# Mutations in a nanobody designed against a ribonuclease P protein

The surface covered by the binder spanned helices, strands and adjoining loops of the ribonuclease P protein component from Candidatus Firestonebacteria, possibly a single domain of it. Hydrophobic side chains lay there among lysines and arginines. All structures and binding effects below were computed, not measured, and would need confirming by experiment.

Target sequence: MIDSLTSNEVKKLFEKGKRIRGRDISLIIGESGSGHFRFAVLPAKVKPAVKRNAVRRAVREAVRNLREELPKKKTAAIITSEKILKKSKEEILSIVKKMFTESGLL

Starting nanobody sequence: EVQLVESGGGLVQPGGSLRLSCAASGYTSEMVFAGWYRQAPGKGREFVAAINNDGDAFYADSVKGRFTISRDNSKNTVYLQMNSLRAEDTAVYYCAAESDDDDGGHYWGQGTQVTVSS

Here is the predicted structure of the unmutated complex.
Amino acid sequence: MIDSLTSNEVKKLFEKGKRIRGRDISLIIGESGSGHFRFAVLPAKVKPAVKRNAVRRAVREAVRNLREELPKKKTAAIITSEKILKKSKEEILSIVKKMFTESGLL
Amino acid sequence: EVQLVESGGGLVQPGGSLRLSCAASGYTSEMVFAGWYRQAPGKGREFVAAINNDGDAFYADSVKGRFTISRDNSKNTVYLQMNSLRAEDTAVYYCAAESDDDDGGHYWGQGTQVTVSS
């Protein structure tokens, strides 16, 4: 899995992305041409760089724990807020896993 | 509800420049992605550029090196600086955005005409 999106993947997200909304995170699901699952974490309404990076690290860890189950032909934009930082690692993993299951990634 | 309003279109000579703006208004939402598409008469809508809320920019090959997308989060506004314009850049340019609001927003603006003609 790769923690970045190409311009073609961003194009496909805007054109044809499947949008799934959740209480704690939201997803936009697209297609990957790279042979890897690719994703980006987009912290919404989080201004300080330290907090933005903390949100990205917390969500990336949850995605990493699901690595072996993730489809190689898909991309995801993962939208969340700094409120995710109030949750434990186990809670974040559960949230991500639930949303990935509902979206068909798992 | 988020509204996207484009401005800055117009008539320009080949080799000229224009700067498009896209302002978001409504409930206080953040554009987590924002971008530009264009549509020439009789053609399908074509991706031009996008920018995420970290400032990472993404471009179509046809505009790379000539166009620059940017954003000003304090004004909730996205810009497209278009340089070295060509006749084939003639199109209606549409702003699009993905919002973090509760209404699950993928929003489009009304479009602004860009015409490149001598």

Residues were numbered sequentially along each chain, without an antibody scheme. Every mutation was in the nanobody, and each variant was built on and compared with the best design so far.

## The CDR loops and the target's charged residues

D54Y replaced a CDR2 aspartate that formed salt bridges with target R52 and R56. The predicted outcome was a large loss of affinity. The variant could not be placed reliably on the target. A neutral, bulky tyrosine presumably could not stand in for a carboxylate beside these arginines.

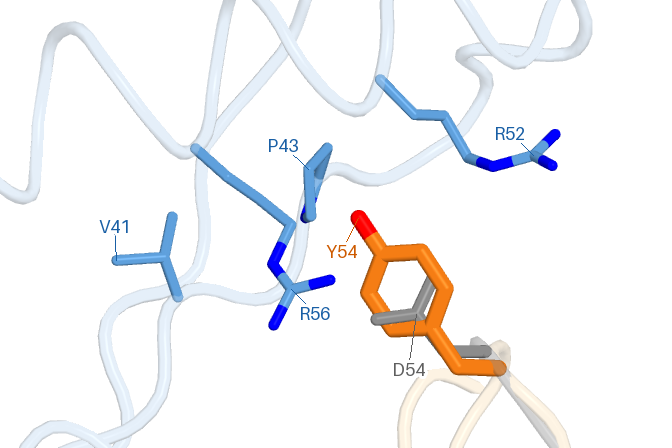
D54Y near target R52 and R56, with the old side chain gray, the new one orange and target residues blue. Each close-up shows one of several predicted models, with close polar atoms joined by dashes; the description keeps to bonds found in a majority of the models.

H106E changed a CDR3 histidine that lay against target F14 and R19 and hydrogen-bonded to the latter. The mutant was classed as strongly affinity-reducing in the prediction, and its binding mode was uncertain. Although glutamate can pair with arginine, it may have been a poor cover for the F14 ring.

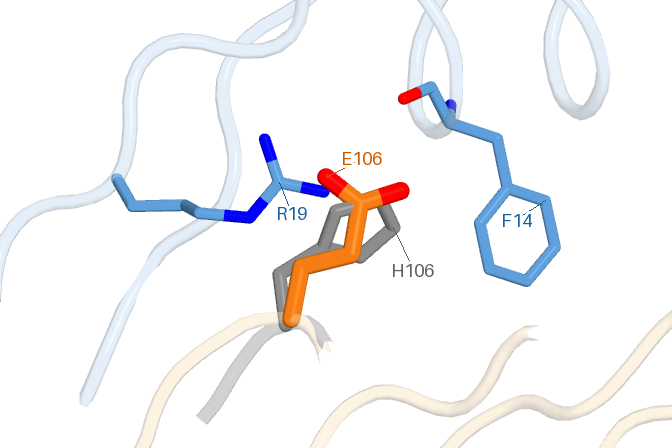
H106E, overlaid on the earlier design's pose, with target F14 and R19.

E30P and N52R were made together. In CDR1, E30 rested on target A44 and K45 and hydrogen-bonded to the K45 backbone, while N52 in CDR2 touched target L42. Relative to the best design so far, the pair made the modelled interaction much weaker. No dependable pose emerged. Proline may have constrained CDR1, or arginine may have clashed with the basic surface nearby.

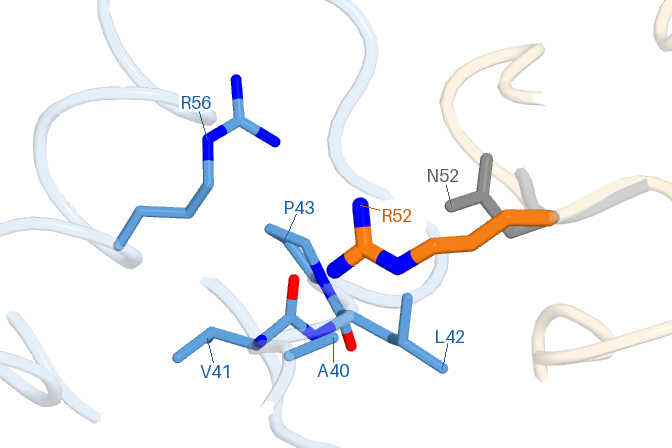
N52R, overlaid on the earlier design's pose, with target L42, P43 and R56.

D100M removed a CDR3 aspartate that touched target A44 and formed a salt bridge with K45. According to the model, it likely had little effect on binding, and it was not kept. Methionine lay against target S26, A44 and I79. Binder G104 gained a backbone hydrogen bond to target R21, while binder T28 lost one to K45. New packing may have offset the lost charge pair.

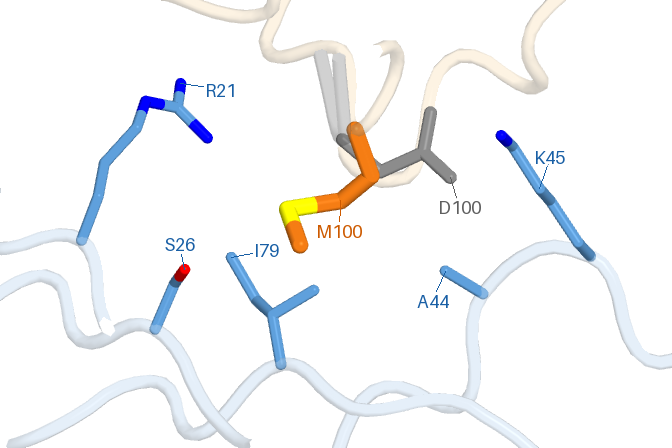
D100M with target S26, A44, K45 and I79.

A34L in CDR1 and G104L in CDR3 enlarged residues that only grazed target F14 and R21, respectively. The predicted outcome was essentially no change in affinity, and neither was retained. L34 stayed marginal, whereas L104 reached target R19 and S26. Binder T28 lost its bond to target K45, and binder V32 its contact with A44, perhaps cancelling any benefit.

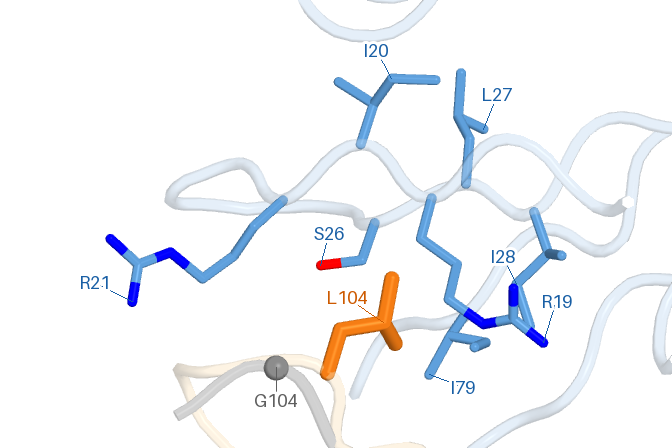
G104L with target R19, R21 and S26.

## CDR1, CDR2 and the target's helices

F33R replaced a CDR1 phenylalanine nestled against target V10, F14 and L42. The prediction classified this mutant as severely affinity-reducing, with no trustworthy arrangement of the complex. Burying a charge among nonpolar side chains was the probable cost.

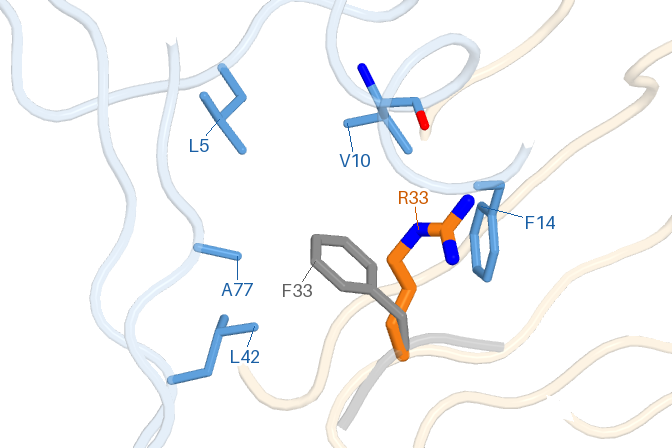
F33R, overlaid on the earlier design's pose, with target V10, F14 and L42.

F58I and D100Y altered a CDR2 ring lying on target S7 and V10, and the aspartate paired with target K45. Against the best design so far, the computed interaction was weaker, and the pose was too uncertain to assign contacts. Because methionine had been tolerated at 100, losing the charge alone seemed an unlikely cause. The missing ring at 58 or the rigid bulk at 100 could have been responsible.

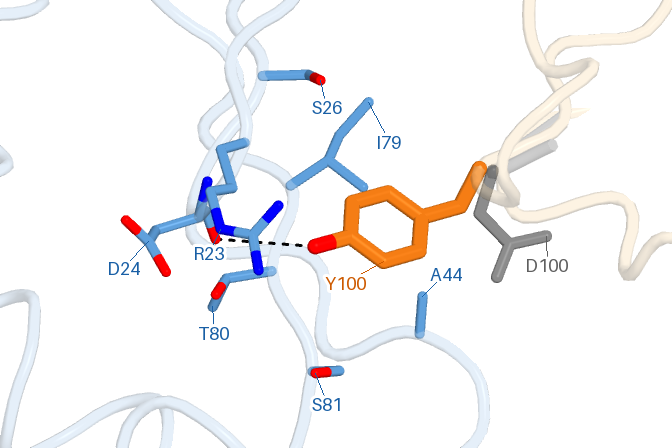
D100Y with target S26, A44 and I79.

N53D was combined with H106A. N53 in CDR2 hydrogen-bonded to target R52 and the P43 backbone, and H106 covered target F14 and R19. The model indicated that the pair likely diminished binding greatly, and it offered no reliable pose. Aspartate lacks asparagine's side-chain hydrogen-bond donor and alanine lacks histidine's ring, so either mutation might have done the damage.

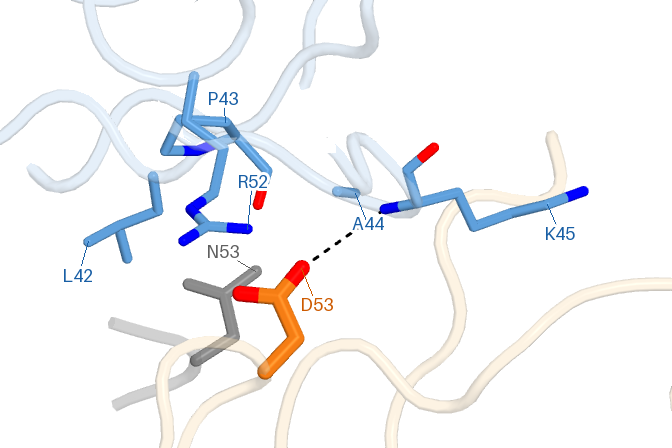
N53D with target P43 and R52.

F58Y and D100V revisited the ring on target S7 and V10 and the aspartate beside target A44 and K45. The predicted outcome was a gain of affinity, and both were carried forward. Y58 preserved the ring's contacts and V100 still touched A44. Binder D101 took over the salt bridge to K45, and binder H106 bonded to the target F14 backbone, although the T28 bond was lost. Keeping an aromatic at 58 with a compact hydrophobe at 100 may have suited the site, but their contributions were not separated.

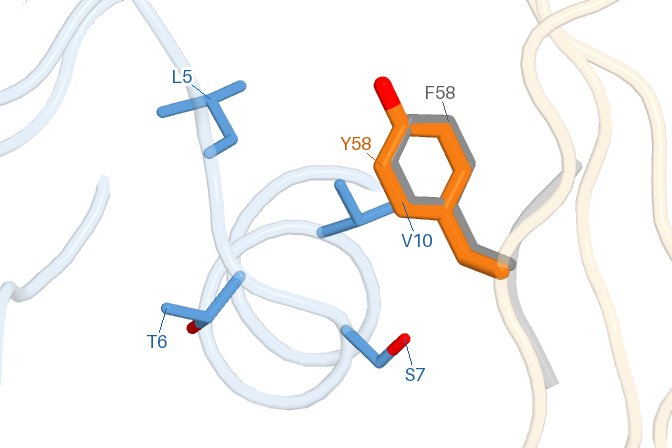
F58Y with target L5, S7 and V10.

D54P again removed the carboxylate paired with target R52 and R56. The mutant fell, by prediction, in the strongly affinity-reducing class. Proline touched target L42 but formed no salt bridges. Together with D54Y, this suggested that the position needed its negative charge.

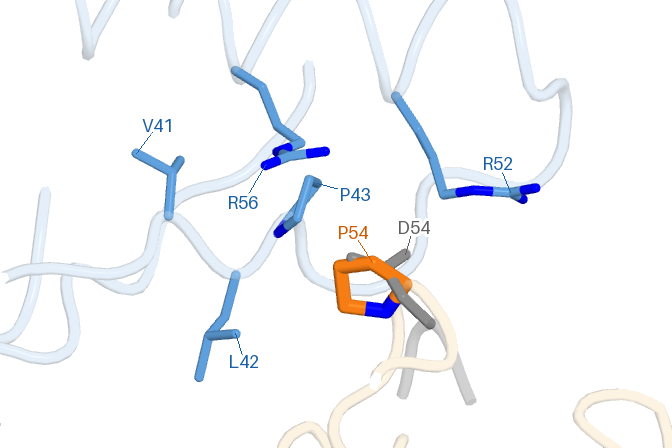
D54P with target L42, R52 and R56.

## CDR3 and the target's strands

E98I replaced a CDR3 glutamate that lay against target R19 and I28 and formed a salt bridge with R19. Compared with the best design so far, it made the predicted interaction stronger, and it was adopted. Isoleucine contacted target F14 and I28. Binder F33 reached target L13, and framework Y37 bonded to target E15. Binder H106 exchanged its hydrogen bonds to F14 and R19 for one to the L13 backbone, and V100 left A44. Extending the hydrophobic cluster apparently outweighed the lost salt bridge.

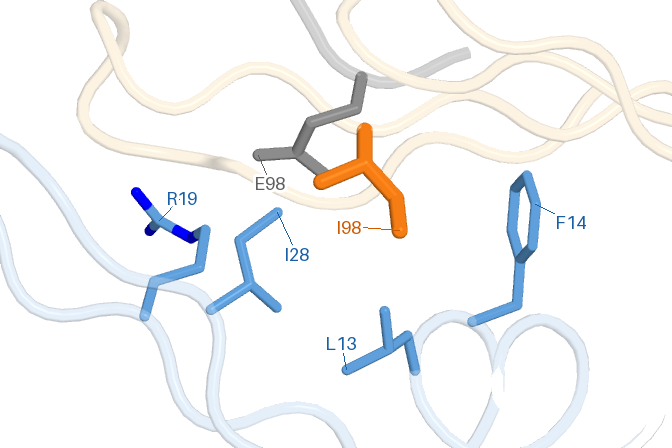
E98I with target L13, F14, R19 and I28.

A57T and G104R changed a CDR2 alanine with no persistent target contact and a glycine whose backbone now bonded to target R19. From the model, the pair likely enhanced binding, and both were kept. T57 still made no steady contact, and R104 only brushed R19. Binder F33 gained target I28 and A77, while I98 shifted from I28 to L13. The new side chains' own contacts did not explain the gain, which may have been indirect.

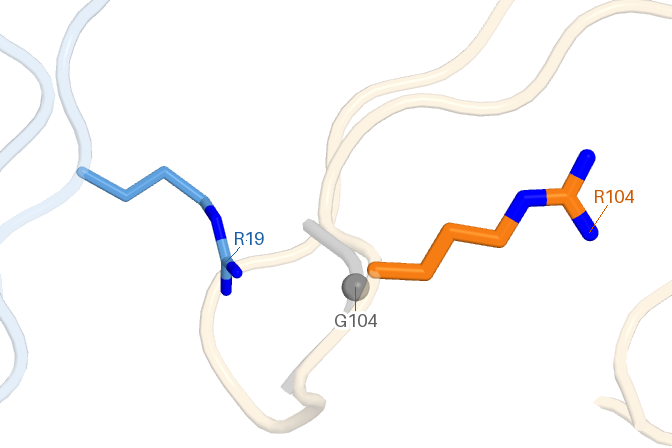
G104R with target R19.

D101E lengthened a CDR3 aspartate that by then scarcely touched target R19 and R21. The predicted outcome was no appreciable change in affinity, so aspartate stayed. Glutamate did form a salt bridge with target K45, but such a pair probably adds little when exposed to water.

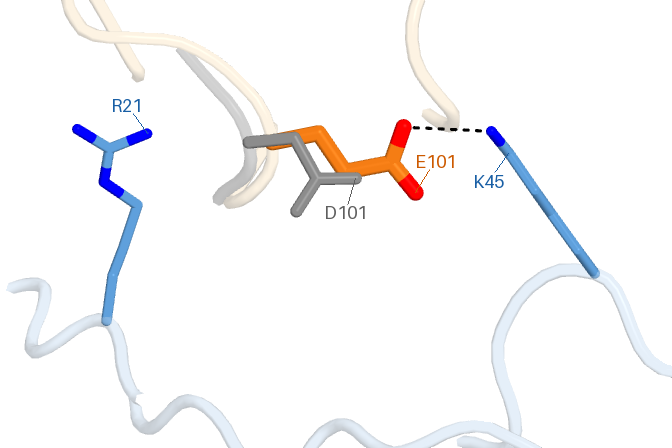
D101E with target R21 and K45.

I98F enlarged the side chain resting on target L13 and F14. The computed classification was affinity-reducing. Phenylalanine kept those contacts and reached target I28, but binder F33 lost I28 and A77, and binder V100 lost S26. The ring seemed to crowd its neighbours where isoleucine had fitted.

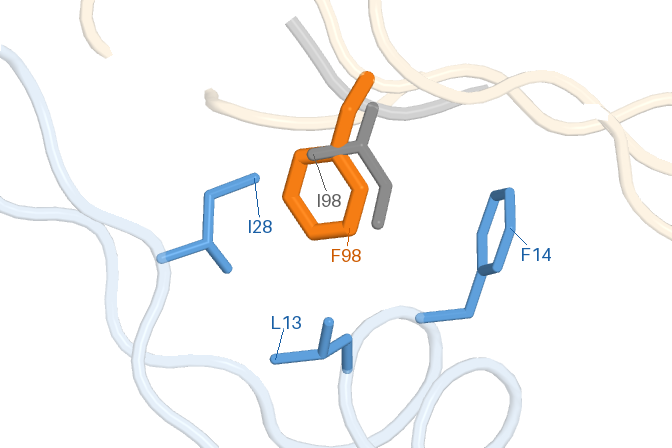
I98F with target L13, F14 and I28.

D101E was next paired with D102K. D101 lightly touched target R19 and R21, and the backbone of D102 bonded to R19. Relative to the best design so far, the modelled interaction was neither stronger nor weaker, and the pair was set aside. E101 made a backbone hydrogen bond to R19, K102 lay along R21, and binder S99 lost its backbone bond to R19. Contacts made through the backbone may explain why even a charge reversal was tolerated.

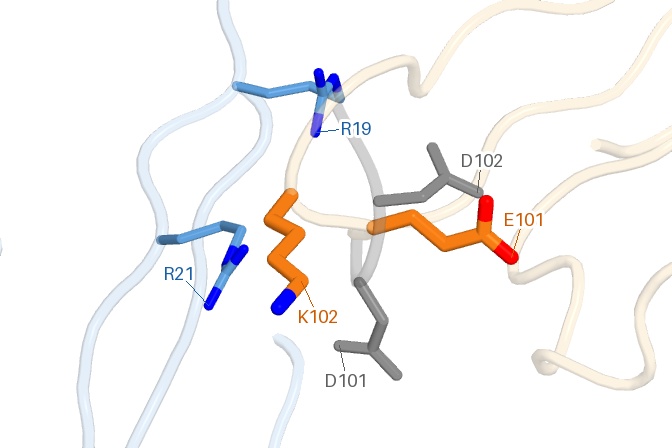
D102K and D101E with target R19 and R21.

A96L enlarged a CDR3 alanine in contact with target F14. The model suggested that it likely diminished binding. Leucine still touched F14, and binder H106 regained its bond to that residue's backbone. However, binder F33 lost target I28 and A77, and I98 lost L13. The added bulk may have wedged the hydrophobic surfaces apart.

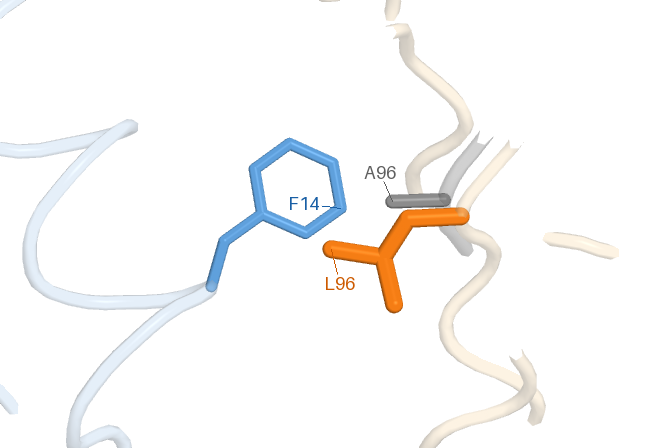
A96L with target F14.

## CDR1 and the target's hydrophobic patch

F33K replaced the ring that now contacted target V10, L13, F14, I28, L42 and A77. The predicted outcome was a large loss of affinity, without a credible pose. As with arginine, a flexible, charged side chain was presumably ill suited to this nonpolar pocket.

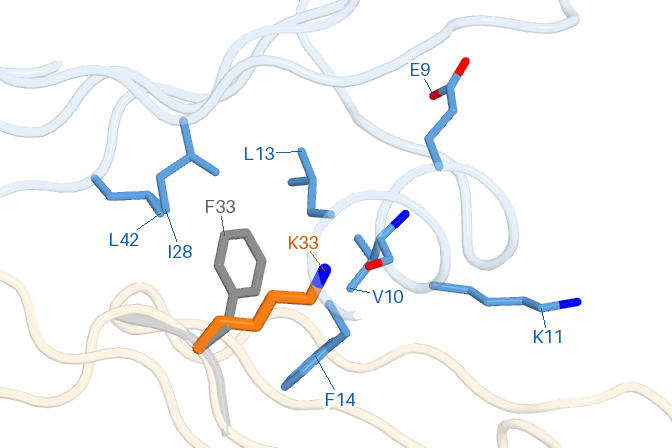
F33K, overlaid on the earlier design's pose, with target V10, L13, F14, I28 and L42.

E30Y and G35Y changed the glutamate on target A44 and K45 and a CDR1 glycine that just reached target F14. The prediction classed the double mutant as strongly affinity-reducing. Y30 touched K45 without the backbone hydrogen bond, and Y35 lay on F14. Binder D101 gained a salt bridge to K45 and G105 a backbone bond to target R19, but F33 lost V10, L13 and I28. Tyrosine at 35 may have displaced F33, though a contribution from E30Y could not be excluded.

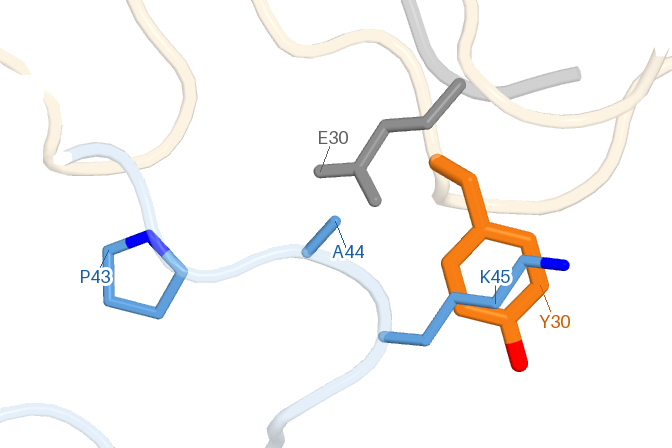
E30Y with target P43, A44 and K45.

## The interface as a whole

The best design overall carried A57T, F58Y, E98I, D100V and G104R. It was predicted to bind far better than the starting nanobody, and its interface was modelled with confidence.

Final nanobody sequence: EVQLVESGGGLVQPGGSLRLSCAASGYTSEMVFAGWYRQAPGKGREFVAAINNDGDTYYADSVKGRFTISRDNSKNTVYLQMNSLRAEDTAVYYCAAISVDDDRGHYWGQGTQVTVSS

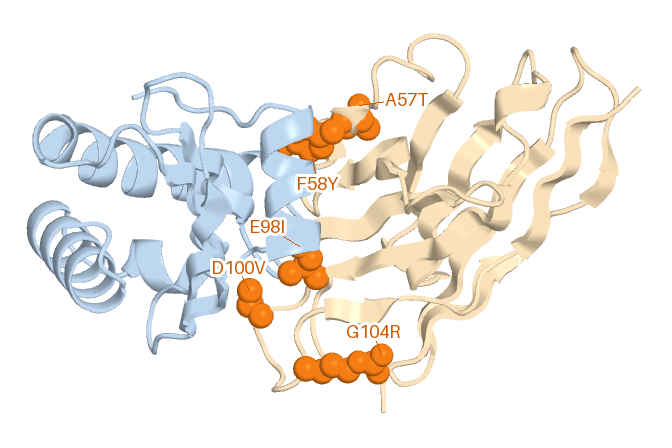
The final complex, with the target pale blue, the binder pale orange and side chains that differ from the start as orange spheres.

The predictions favored a snug hydrophobic cluster around target L13, F14 and I28. On the binder, this meant an aromatic ring at 33, a medium-sized aliphatic residue at 98 and a small one at 96. They also favored aspartate at 54 facing target R52 and R56, and histidine at 106 against F14. Paired mutations gave weaker support for an aromatic at 58 over target S7 and V10, a compact hydrophobe at 100, and keeping E30, G35, N52 and N53. Binder positions 101 and 102, near target R19 and R21, appeared permissive.

The computed results argued against positive charge at 33, an uncharged residue at 54, and extra bulk around target F14, where larger side chains came with a loss of F33's contacts.